The site on very short patch repair endonuclease poses a mixed chemical problem. Arginines and lysines lie close to methionines, an isoleucine and several aromatic rings, so a binder has to cover nonpolar surface in the company of charged groups that are costly to take out of water.

Target sequence: MVDFVDLPTRSRMMAAIKGRNTRPELRVRQALHSLGFRYRLHSDSLPGRPDIVFPKYNAVLFIHGCFWHRHQGCRYSTMPATRADFWTAKFAQNQRRDIDQRDLLVQSGWRVATVWGCVLMTVDISEALDAIVRWLLSRDMEMQFPPSLADQSLVSHGSIHSMR

Starting design, a 79-residue minibinder: MPPDEIFFRRLAAFFAGLGRPLEEVRRSMAELLEEAKRLLERGQATSPRSREELEDVADAFEFMLDAGRVESFARRVLQ

Co-folded model of the target and the binder:
Amino acid sequence: MVDFVDLPTRSRMMAAIKGRNTRPELRVRQALHSLGFRYRLHSDSLPGRPDIVFPKYNAVLFIHGCFWHRHQGCRYSTMPATRADFWTAKFAQNQRRDIDQRDLLVQSGWRVATVWGCVLMTVDISEALDAIVRWLLSRDMEMQFPPSLADQSLVSHGSIHSMR
Amino acid sequence: MPPDEIFFRRLAAFFAGLGRPLEEVRRSMAELLEEAKRLLERGQATSPRSREELEDVADAFEFMLDAGRVESFARRVLQ
């Protein structure tokens, strides 16, 4: 006779440990469902276990907590005050893992989106939702919202600033 | 019982004991952290999900112990 921890209890413990309510993910899922999109949750068979899977669009969505996934330039991506070398190495390891898993998904033909948790903590998440919907309906392989600083790498001559 | 399932039973007992004196909670958290690290080093997670959960526990507990956040964590969970 085996006395395992049941899945609901295990899920609650893990949510408490990560400091997450799942509110950002739930808000996104509920909004997309009301717009007519259908999805599957958490696939153990896919690299990185994406938070949301859209089979119809061959697409996956990661909702990244900014502290642990190191959202560049974000006020929530703070550095711990003690043991800086340890935490720097740990965060670098996490970032490499995120990149590797994203690359595996793309190489397998999956479209991959990342939405940072900070933009889902506000009262109005319509900009994030618009970005997700536009991306799902596009042919683009990858998306990050908000766009990364690297996505602003257009040279000033090739910039569309003059097209305002 | 697989070692990672034994770990999650111990983790559940840890949550049940969050009302104990702070030093006991801190010590239990540190013991669980070291066990999670051992399981990960030895490849003893029974699934990719279990491995990721062990990593999350280790990361969170390491941070809480380093940052002195054990009491605030316990208080938040007990509310």

Every structure and effect reported here rests on computation, not measurement. At the start, the binder's N-terminus and helix 1 lie along the target from Asp3 to Ile17, while helix 3 runs from target Arg10 and Arg49 across to Arg83 and Trp87. Each step makes one mutation in the template, meaning the best design so far.

Step 1 is p.Ala12Leu, and the binder's predicted hold on the target is neither tighter nor looser. Binder Ala12, in helix 1, rests against target Met13. Leucine keeps that contact and also reaches target Val5. The added nonpolar contact apparently counts for little, and the template keeps alanine.

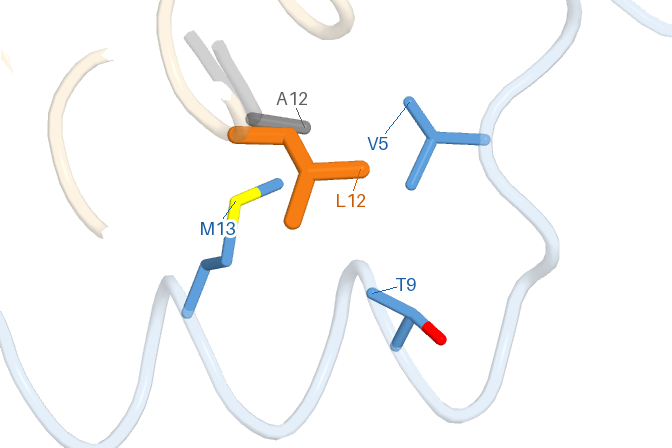
The p.Ala12Leu site, with the old side chain in gray, the new one in orange, and target Val5, Thr9 and Met13 in blue. Throughout, dashed lines are the polar contacts of just the one model drawn; a bond that most other predictions lack is treated as absent in the text.

In step 2, p.Asp59Glu is expected to weaken the complex. Either acid at this helix 3 position lies against target Trp68 and Lys90 and forms a salt bridge with the lysine, so the local contacts do not explain the loss. Elsewhere, binder Ser50 gains a hydrogen bond to target Arg10, while binder Asp66 loses its bond to target Trp87. The extra methylene may disturb how the helix sits. Aspartate stays.

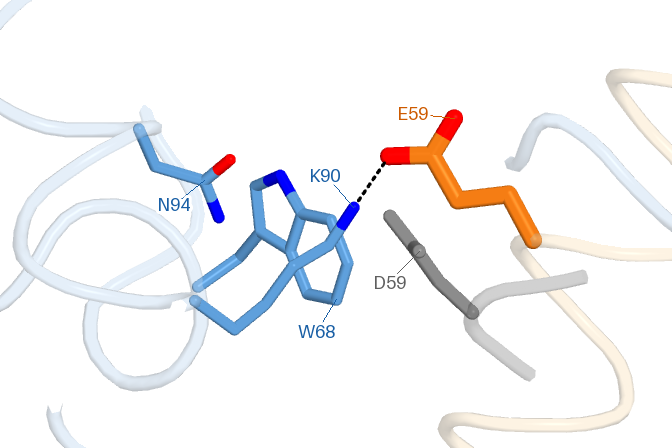
The p.Asp59Glu site beside target Trp68, Lys90 and Asn94.

Step 3, p.Met1Pro, gives modelled binding about equal to the template's. Binder Met1, in the N-terminal loop, leans on target Phe4, whereas proline finds no lasting partner. The methionine contact therefore seems dispensable, as is common at a mobile chain end. The mutation is not carried forward.

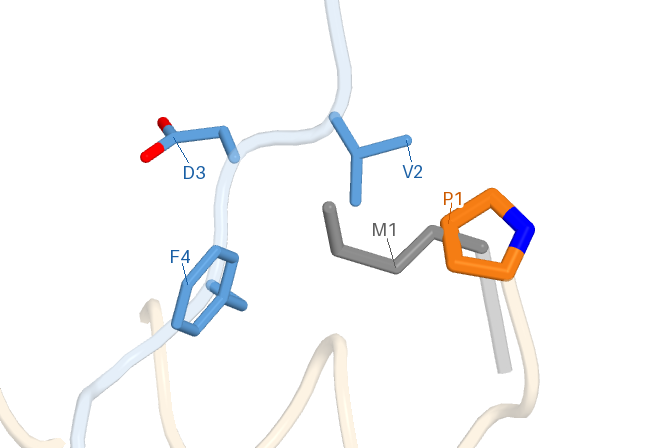
The p.Met1Pro site with target Val2, Asp3 and Phe4.

Step 4, p.Ser50Thr, is flagged as making no real difference to predicted affinity. Binder Ser50, in helix 3, only grazes target Arg10, and threonine makes a hydrogen bond to it. Binder Arg49 also gains a salt bridge with target Asp44. Serine itself bonds to target Arg10 in each of the preceding variants, which suggests that threonine offers little new. The template is unchanged.

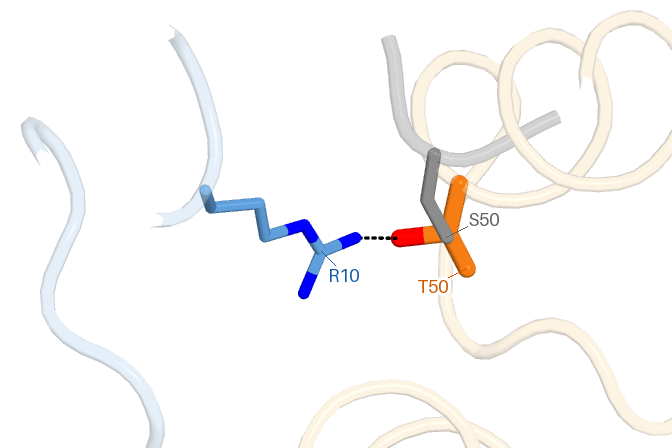
The p.Ser50Thr site next to target Arg10.

If p.Arg49Trp is applied, as in step 5, computed binding stays flat. Binder Arg49, in helix 3, sits close to the target's own Arg49, one positive charge against another. Tryptophan removes that pairing and lays its ring against target Asp44 and Arg49. The repulsion may be mild to begin with, or its relief may be offset by giving up a charge that can pair with target Asp44. Arginine is retained.

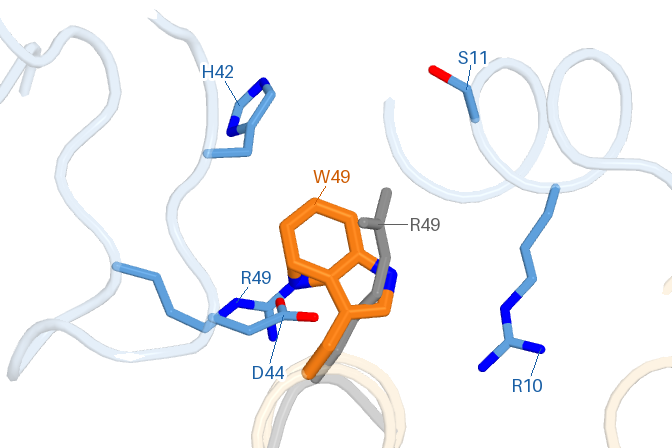
The p.Arg49Trp site among target Arg10, His42, Asp44 and Arg49.

Step 6, p.Glu53Asp, yields a better predicted binder. Binder Glu53, in helix 3, forms a salt bridge with target Arg10 and touches target Met14. Aspartate preserves both and also pairs with target Arg49. Nearby, binder Arg49 bridges to target Asp44, and binder Ser50 hydrogen-bonds to target Arg10. In this template, the shorter acid plausibly helps the cluster of charges settle together. This design becomes the template.

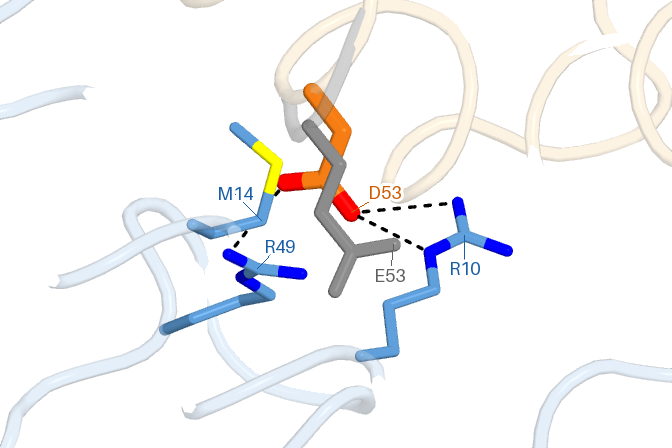
The p.Glu53Asp site with target Arg10, Met14 and Arg49.

Step 7 is p.Asp66Glu, and the modelled hold on the target is much tighter. Binder Asp66, far along helix 3, lies against target Arg83, forms a salt bridge with it and hydrogen-bonds to target Trp87. Glutamate keeps the salt bridge and, in this model, makes its hydrogen bond to target Thr82. Binder Arg9 gains a bond to the backbone of target Asp3 and binder Ala60 meets target Trp68, although binder Glu55 lets go of target Arg97. The longer side chain may reach the target loop more comfortably, letting the rest of the binder seat better. Glu66 joins Asp53 in the template.

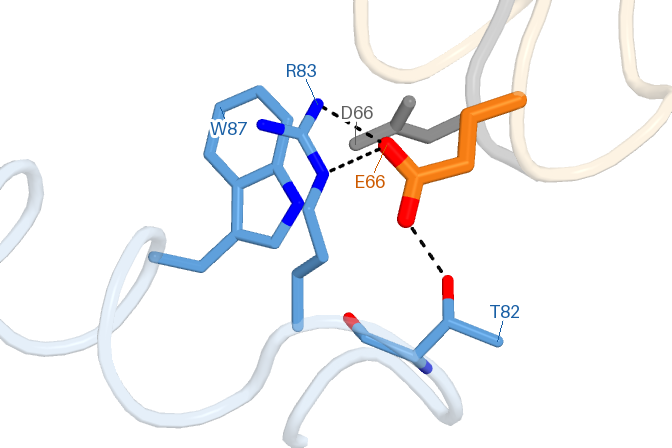
The p.Asp66Glu site beside target Thr82, Arg83 and Trp87.

In step 8, p.Asp56Trp is expected to strengthen the complex. Binder Asp56, in the middle of helix 3, has salt bridges with target Lys18 and Arg97. Tryptophan gives these up but spreads across target Met14, Lys18, Trp68, His69 and Asn94. In helix 4, binder Arg76 comes against target Asn21, and binder Phe73 leaves target Ile17. Burying a broad indole ring probably repays more here than the ion pairs do. The template now carries Trp56 as well.

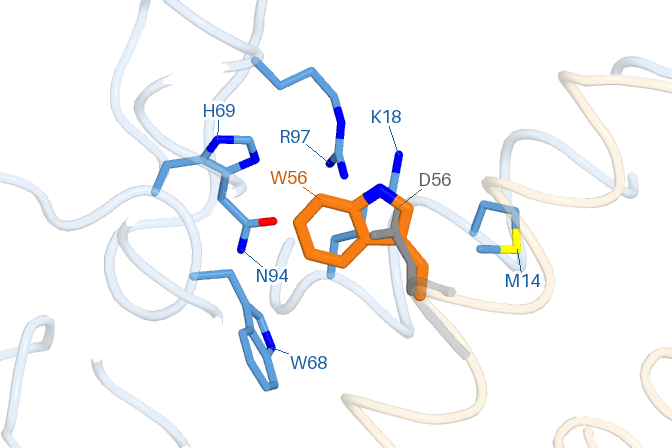
The p.Asp56Trp site among target Met14, Lys18, Trp68, His69, Asn94 and Arg97.

Step 9, p.Asp59Leu, gives predicted binding far below the template's. Leucine touches target Trp68 and Lys90 just as binder Asp59 does, but it cannot form the salt bridge to the lysine. Further along helix 3, binder Arg49 and Glu52 lose their bridges to target Asp44 and Arg49, respectively. Taken with the glutamate result, this suggests that position 59 needs both a negative charge and a short reach. The template keeps Asp59.

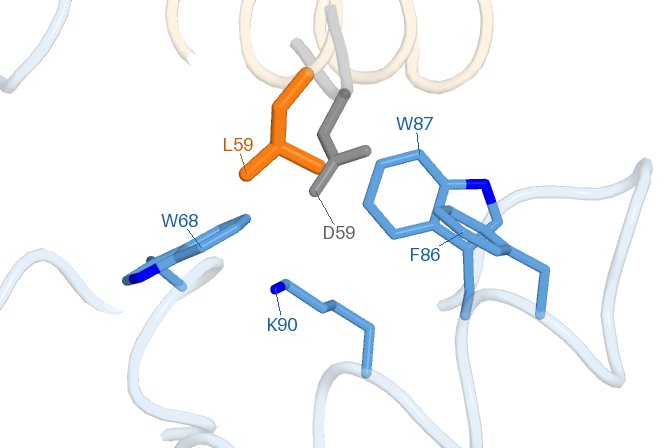
The p.Asp59Leu site with target Trp68, Phe86, Trp87 and Lys90.

Step 10, p.Glu62Trp, is flagged for a large loss of predicted affinity. Binder Glu62, in helix 3, pairs with target Arg83 and rests on target Trp87. With tryptophan the binder shifts on the target, and the new ring meets target Phe67 and Tyr76. Other contacts appear, including binder Phe63 with target Met121, while binder Arg49 parts from target Asp44. The lost charge, the added bulk or both may be what unseats the original arrangement. The mutation is dropped.

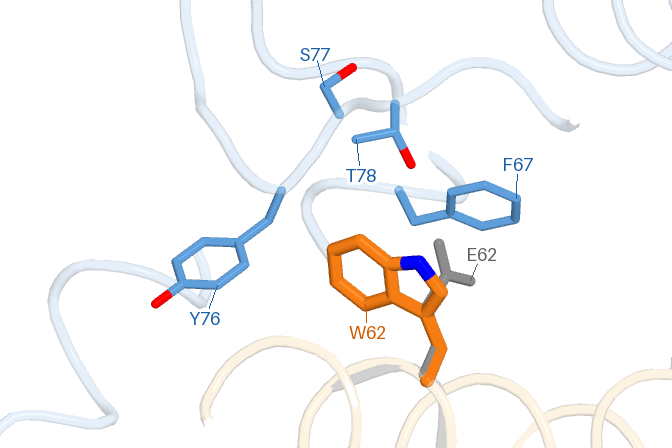
The p.Glu62Trp site near target Phe67, Tyr76, Ser77 and Thr78, with the old binder laid onto the new pose.

If p.Trp56Glu is applied, as in step 11, computed binding falls sharply. Glutamate touches target Lys18 and forms a salt bridge with it, but the ring's contacts with target Met14, Trp68, His69 and Asn94 disappear. Binder Glu52 also loses its bridge to target Arg97. Both acids tried at position 56 fare worse than tryptophan, which supports the idea that surface coverage matters more here than charge pairing. Trp56 stays.

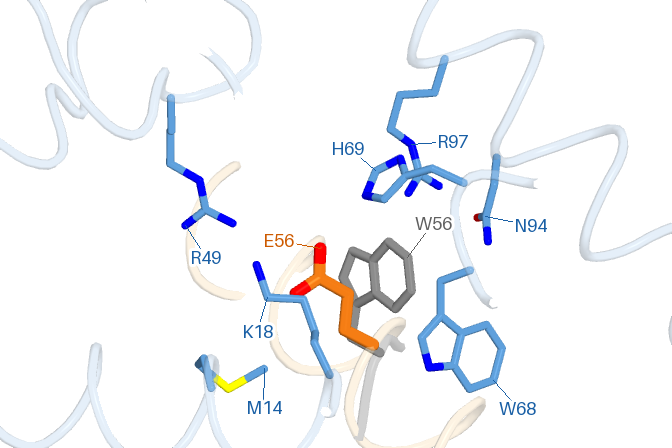
The p.Trp56Glu site among target Met14, Lys18, Trp68, His69 and Asn94.

Step 12, p.Arg49Leu, yields a much worse predicted binder. In the template, binder Arg49 lies against target Asp44 and Arg49 and bridges to the aspartate, despite the nearby positive charges of target Arg10 and Arg49. The leucine variant cannot be placed reliably on the target, so there are no new contacts to interpret. Tryptophan is tolerated in the starting design, so lost charge alone is a doubtful explanation. The position may need a large side chain, or the salt bridge may matter more in this template. Arginine remains.

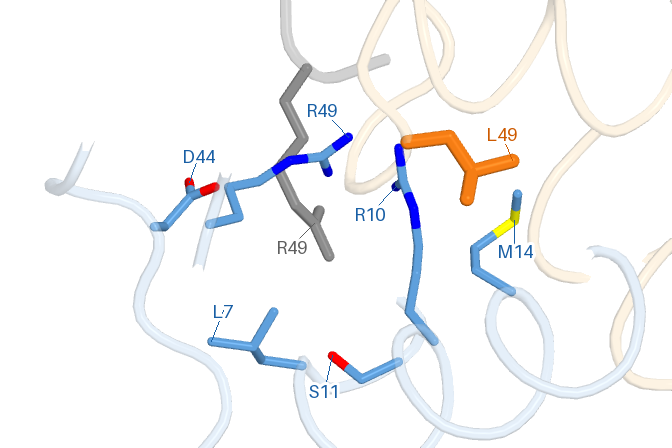
The p.Arg49Leu variant laid onto the earlier design's pose, near target Leu7, Arg10, Met14, Asp44 and Arg49.

Step 13, p.Phe63Ile, gives modelled binding much weaker than the template's. Binder Phe63, in helix 3, nestles among target Phe67, Trp68, Pro80 and Trp87, whereas isoleucine makes no persistent contact. Binder Trp56 and Asp59 also lose their packing against target Asn94 and Lys90, respectively. A shorter, branched side chain probably cannot fill this ring-lined patch as a flat phenyl group does, however hydrophobic it is. The template keeps phenylalanine.

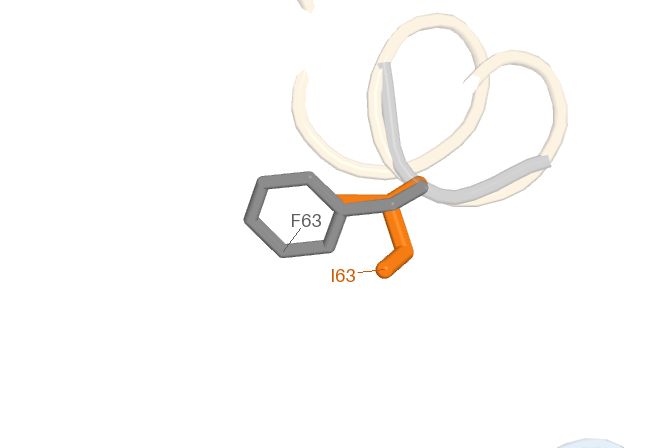
The p.Phe63Ile site, with the old binder laid onto the new pose and no target residue close enough to draw.

Step 14, p.Asp53Glu, is flagged as roughly neutral for predicted affinity. Restoring the original glutamate keeps the contacts with target Arg10 and Met14 and drops the salt bridge to target Arg49. The contacts do not explain why this reversal costs so little when step 6 brings a gain. With binder Trp56 and Glu66 in place, the interface may depend less on that bridge. Asp53 stays in the template.

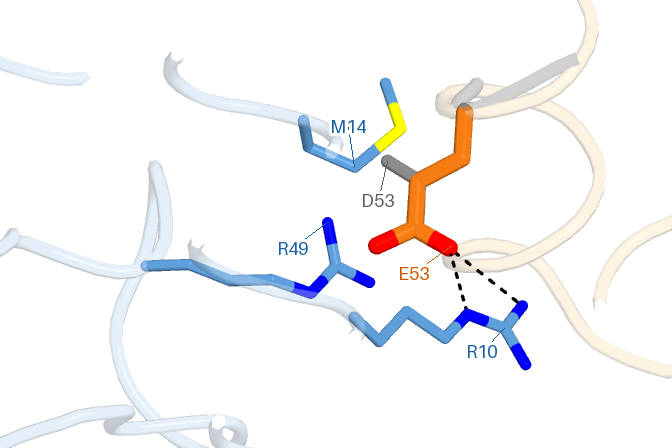
The p.Asp53Glu site with target Arg10, Met14 and Arg49.

Step 15 is p.Glu66Lys, and the predicted hold on the target is much looser. In the current template, binder Glu66 hydrogen-bonds to target Thr82 and Trp87 and pairs with target Arg83. Lysine loses these bonds and sets its positive charge against that arginine. Binder Trp56 also slips off target Met14 and His69. Repulsion in place of attraction is the likely cause, and the mutation is dropped.

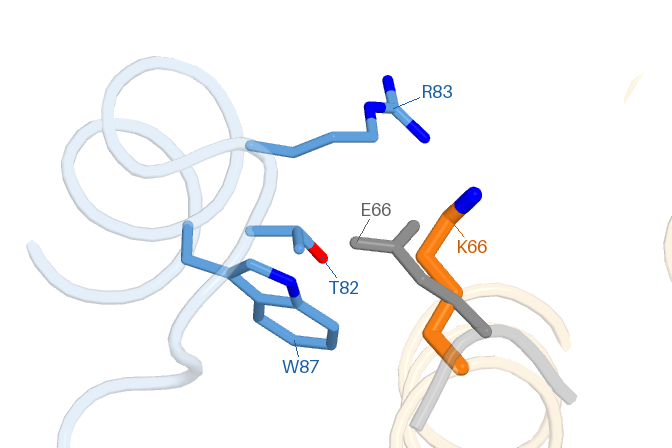
The p.Glu66Lys site beside target Thr82, Arg83 and Trp87.

In step 16, p.Phe15Tyr is expected to weaken the complex greatly. Binder Phe15, in helix 1, covers target Met13, Ala16 and Ile17. No trustworthy bound arrangement emerges for the tyrosine variant, so the reason is uncertain. One possibility is that its hydroxyl would be buried against nonpolar side chains without a hydrogen-bond partner. Phe15 is retained.

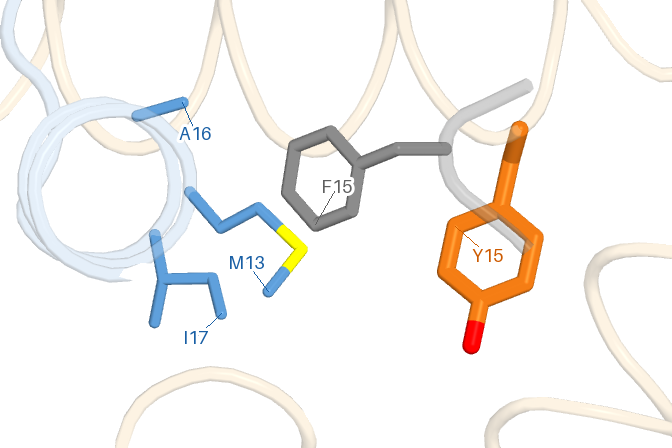
The p.Phe15Tyr variant laid onto the earlier design's pose, with target Met13, Ala16 and Ile17.

The best design overall is the template from step 8, which combines p.Glu53Asp, p.Asp56Trp and p.Asp66Glu. It is predicted to bind far better than the starting design, and its interface is modelled with confidence.

Final sequence: MPPDEIFFRRLAAFFAGLGRPLEEVRRSMAELLEEAKRLLERGQATSPRSREDLEWVADAFEFMLEAGRVESFARRVLQ

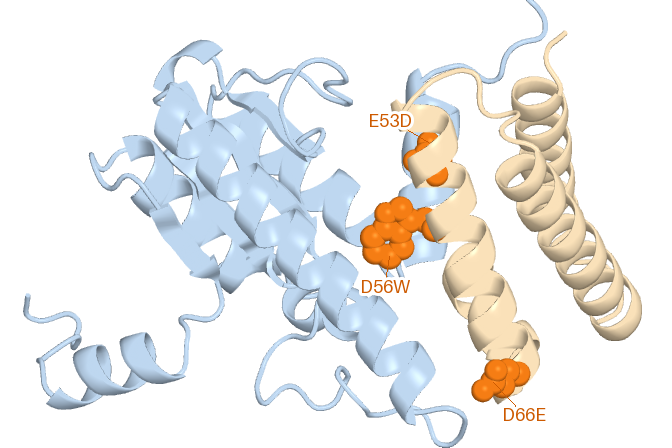
The whole final complex, with the target in pale blue, the binder in pale orange and the side chains that differ from the start as orange spheres.

Against this target, the predictions favor a helix 3 that combines aromatic rings with well-placed acids. They favor tryptophan at binder position 56, spanning target Met14 to Trp68 and His69, and phenylalanine at 63, among target Phe67, Trp68, Pro80 and Trp87. The preferred acids are a short aspartate at 59 for target Lys90, and glutamates at 62 and 66 for target Arg83 and its neighbours. Either acid serves at 53, facing target Arg10, once binder Trp56 and Glu66 are present. Binder Arg49 is best kept beside target Asp44, and binder Phe15 on the nonpolar patch around target Ile17, though the evidence for both comes from variants whose placement is uncertain.

The mutations tried at binder positions 1, 12 and 50 make little predicted difference. The substitutions to avoid are an acid at 56, a longer acid or a leucine at 59, tryptophan at 62, isoleucine at 63, a positive charge at 66, leucine at 49 and tyrosine at 15. In these models neither negative charge nor hydrophobic bulk helps everywhere, and each pays off only where its length and shape suit the target residues opposite.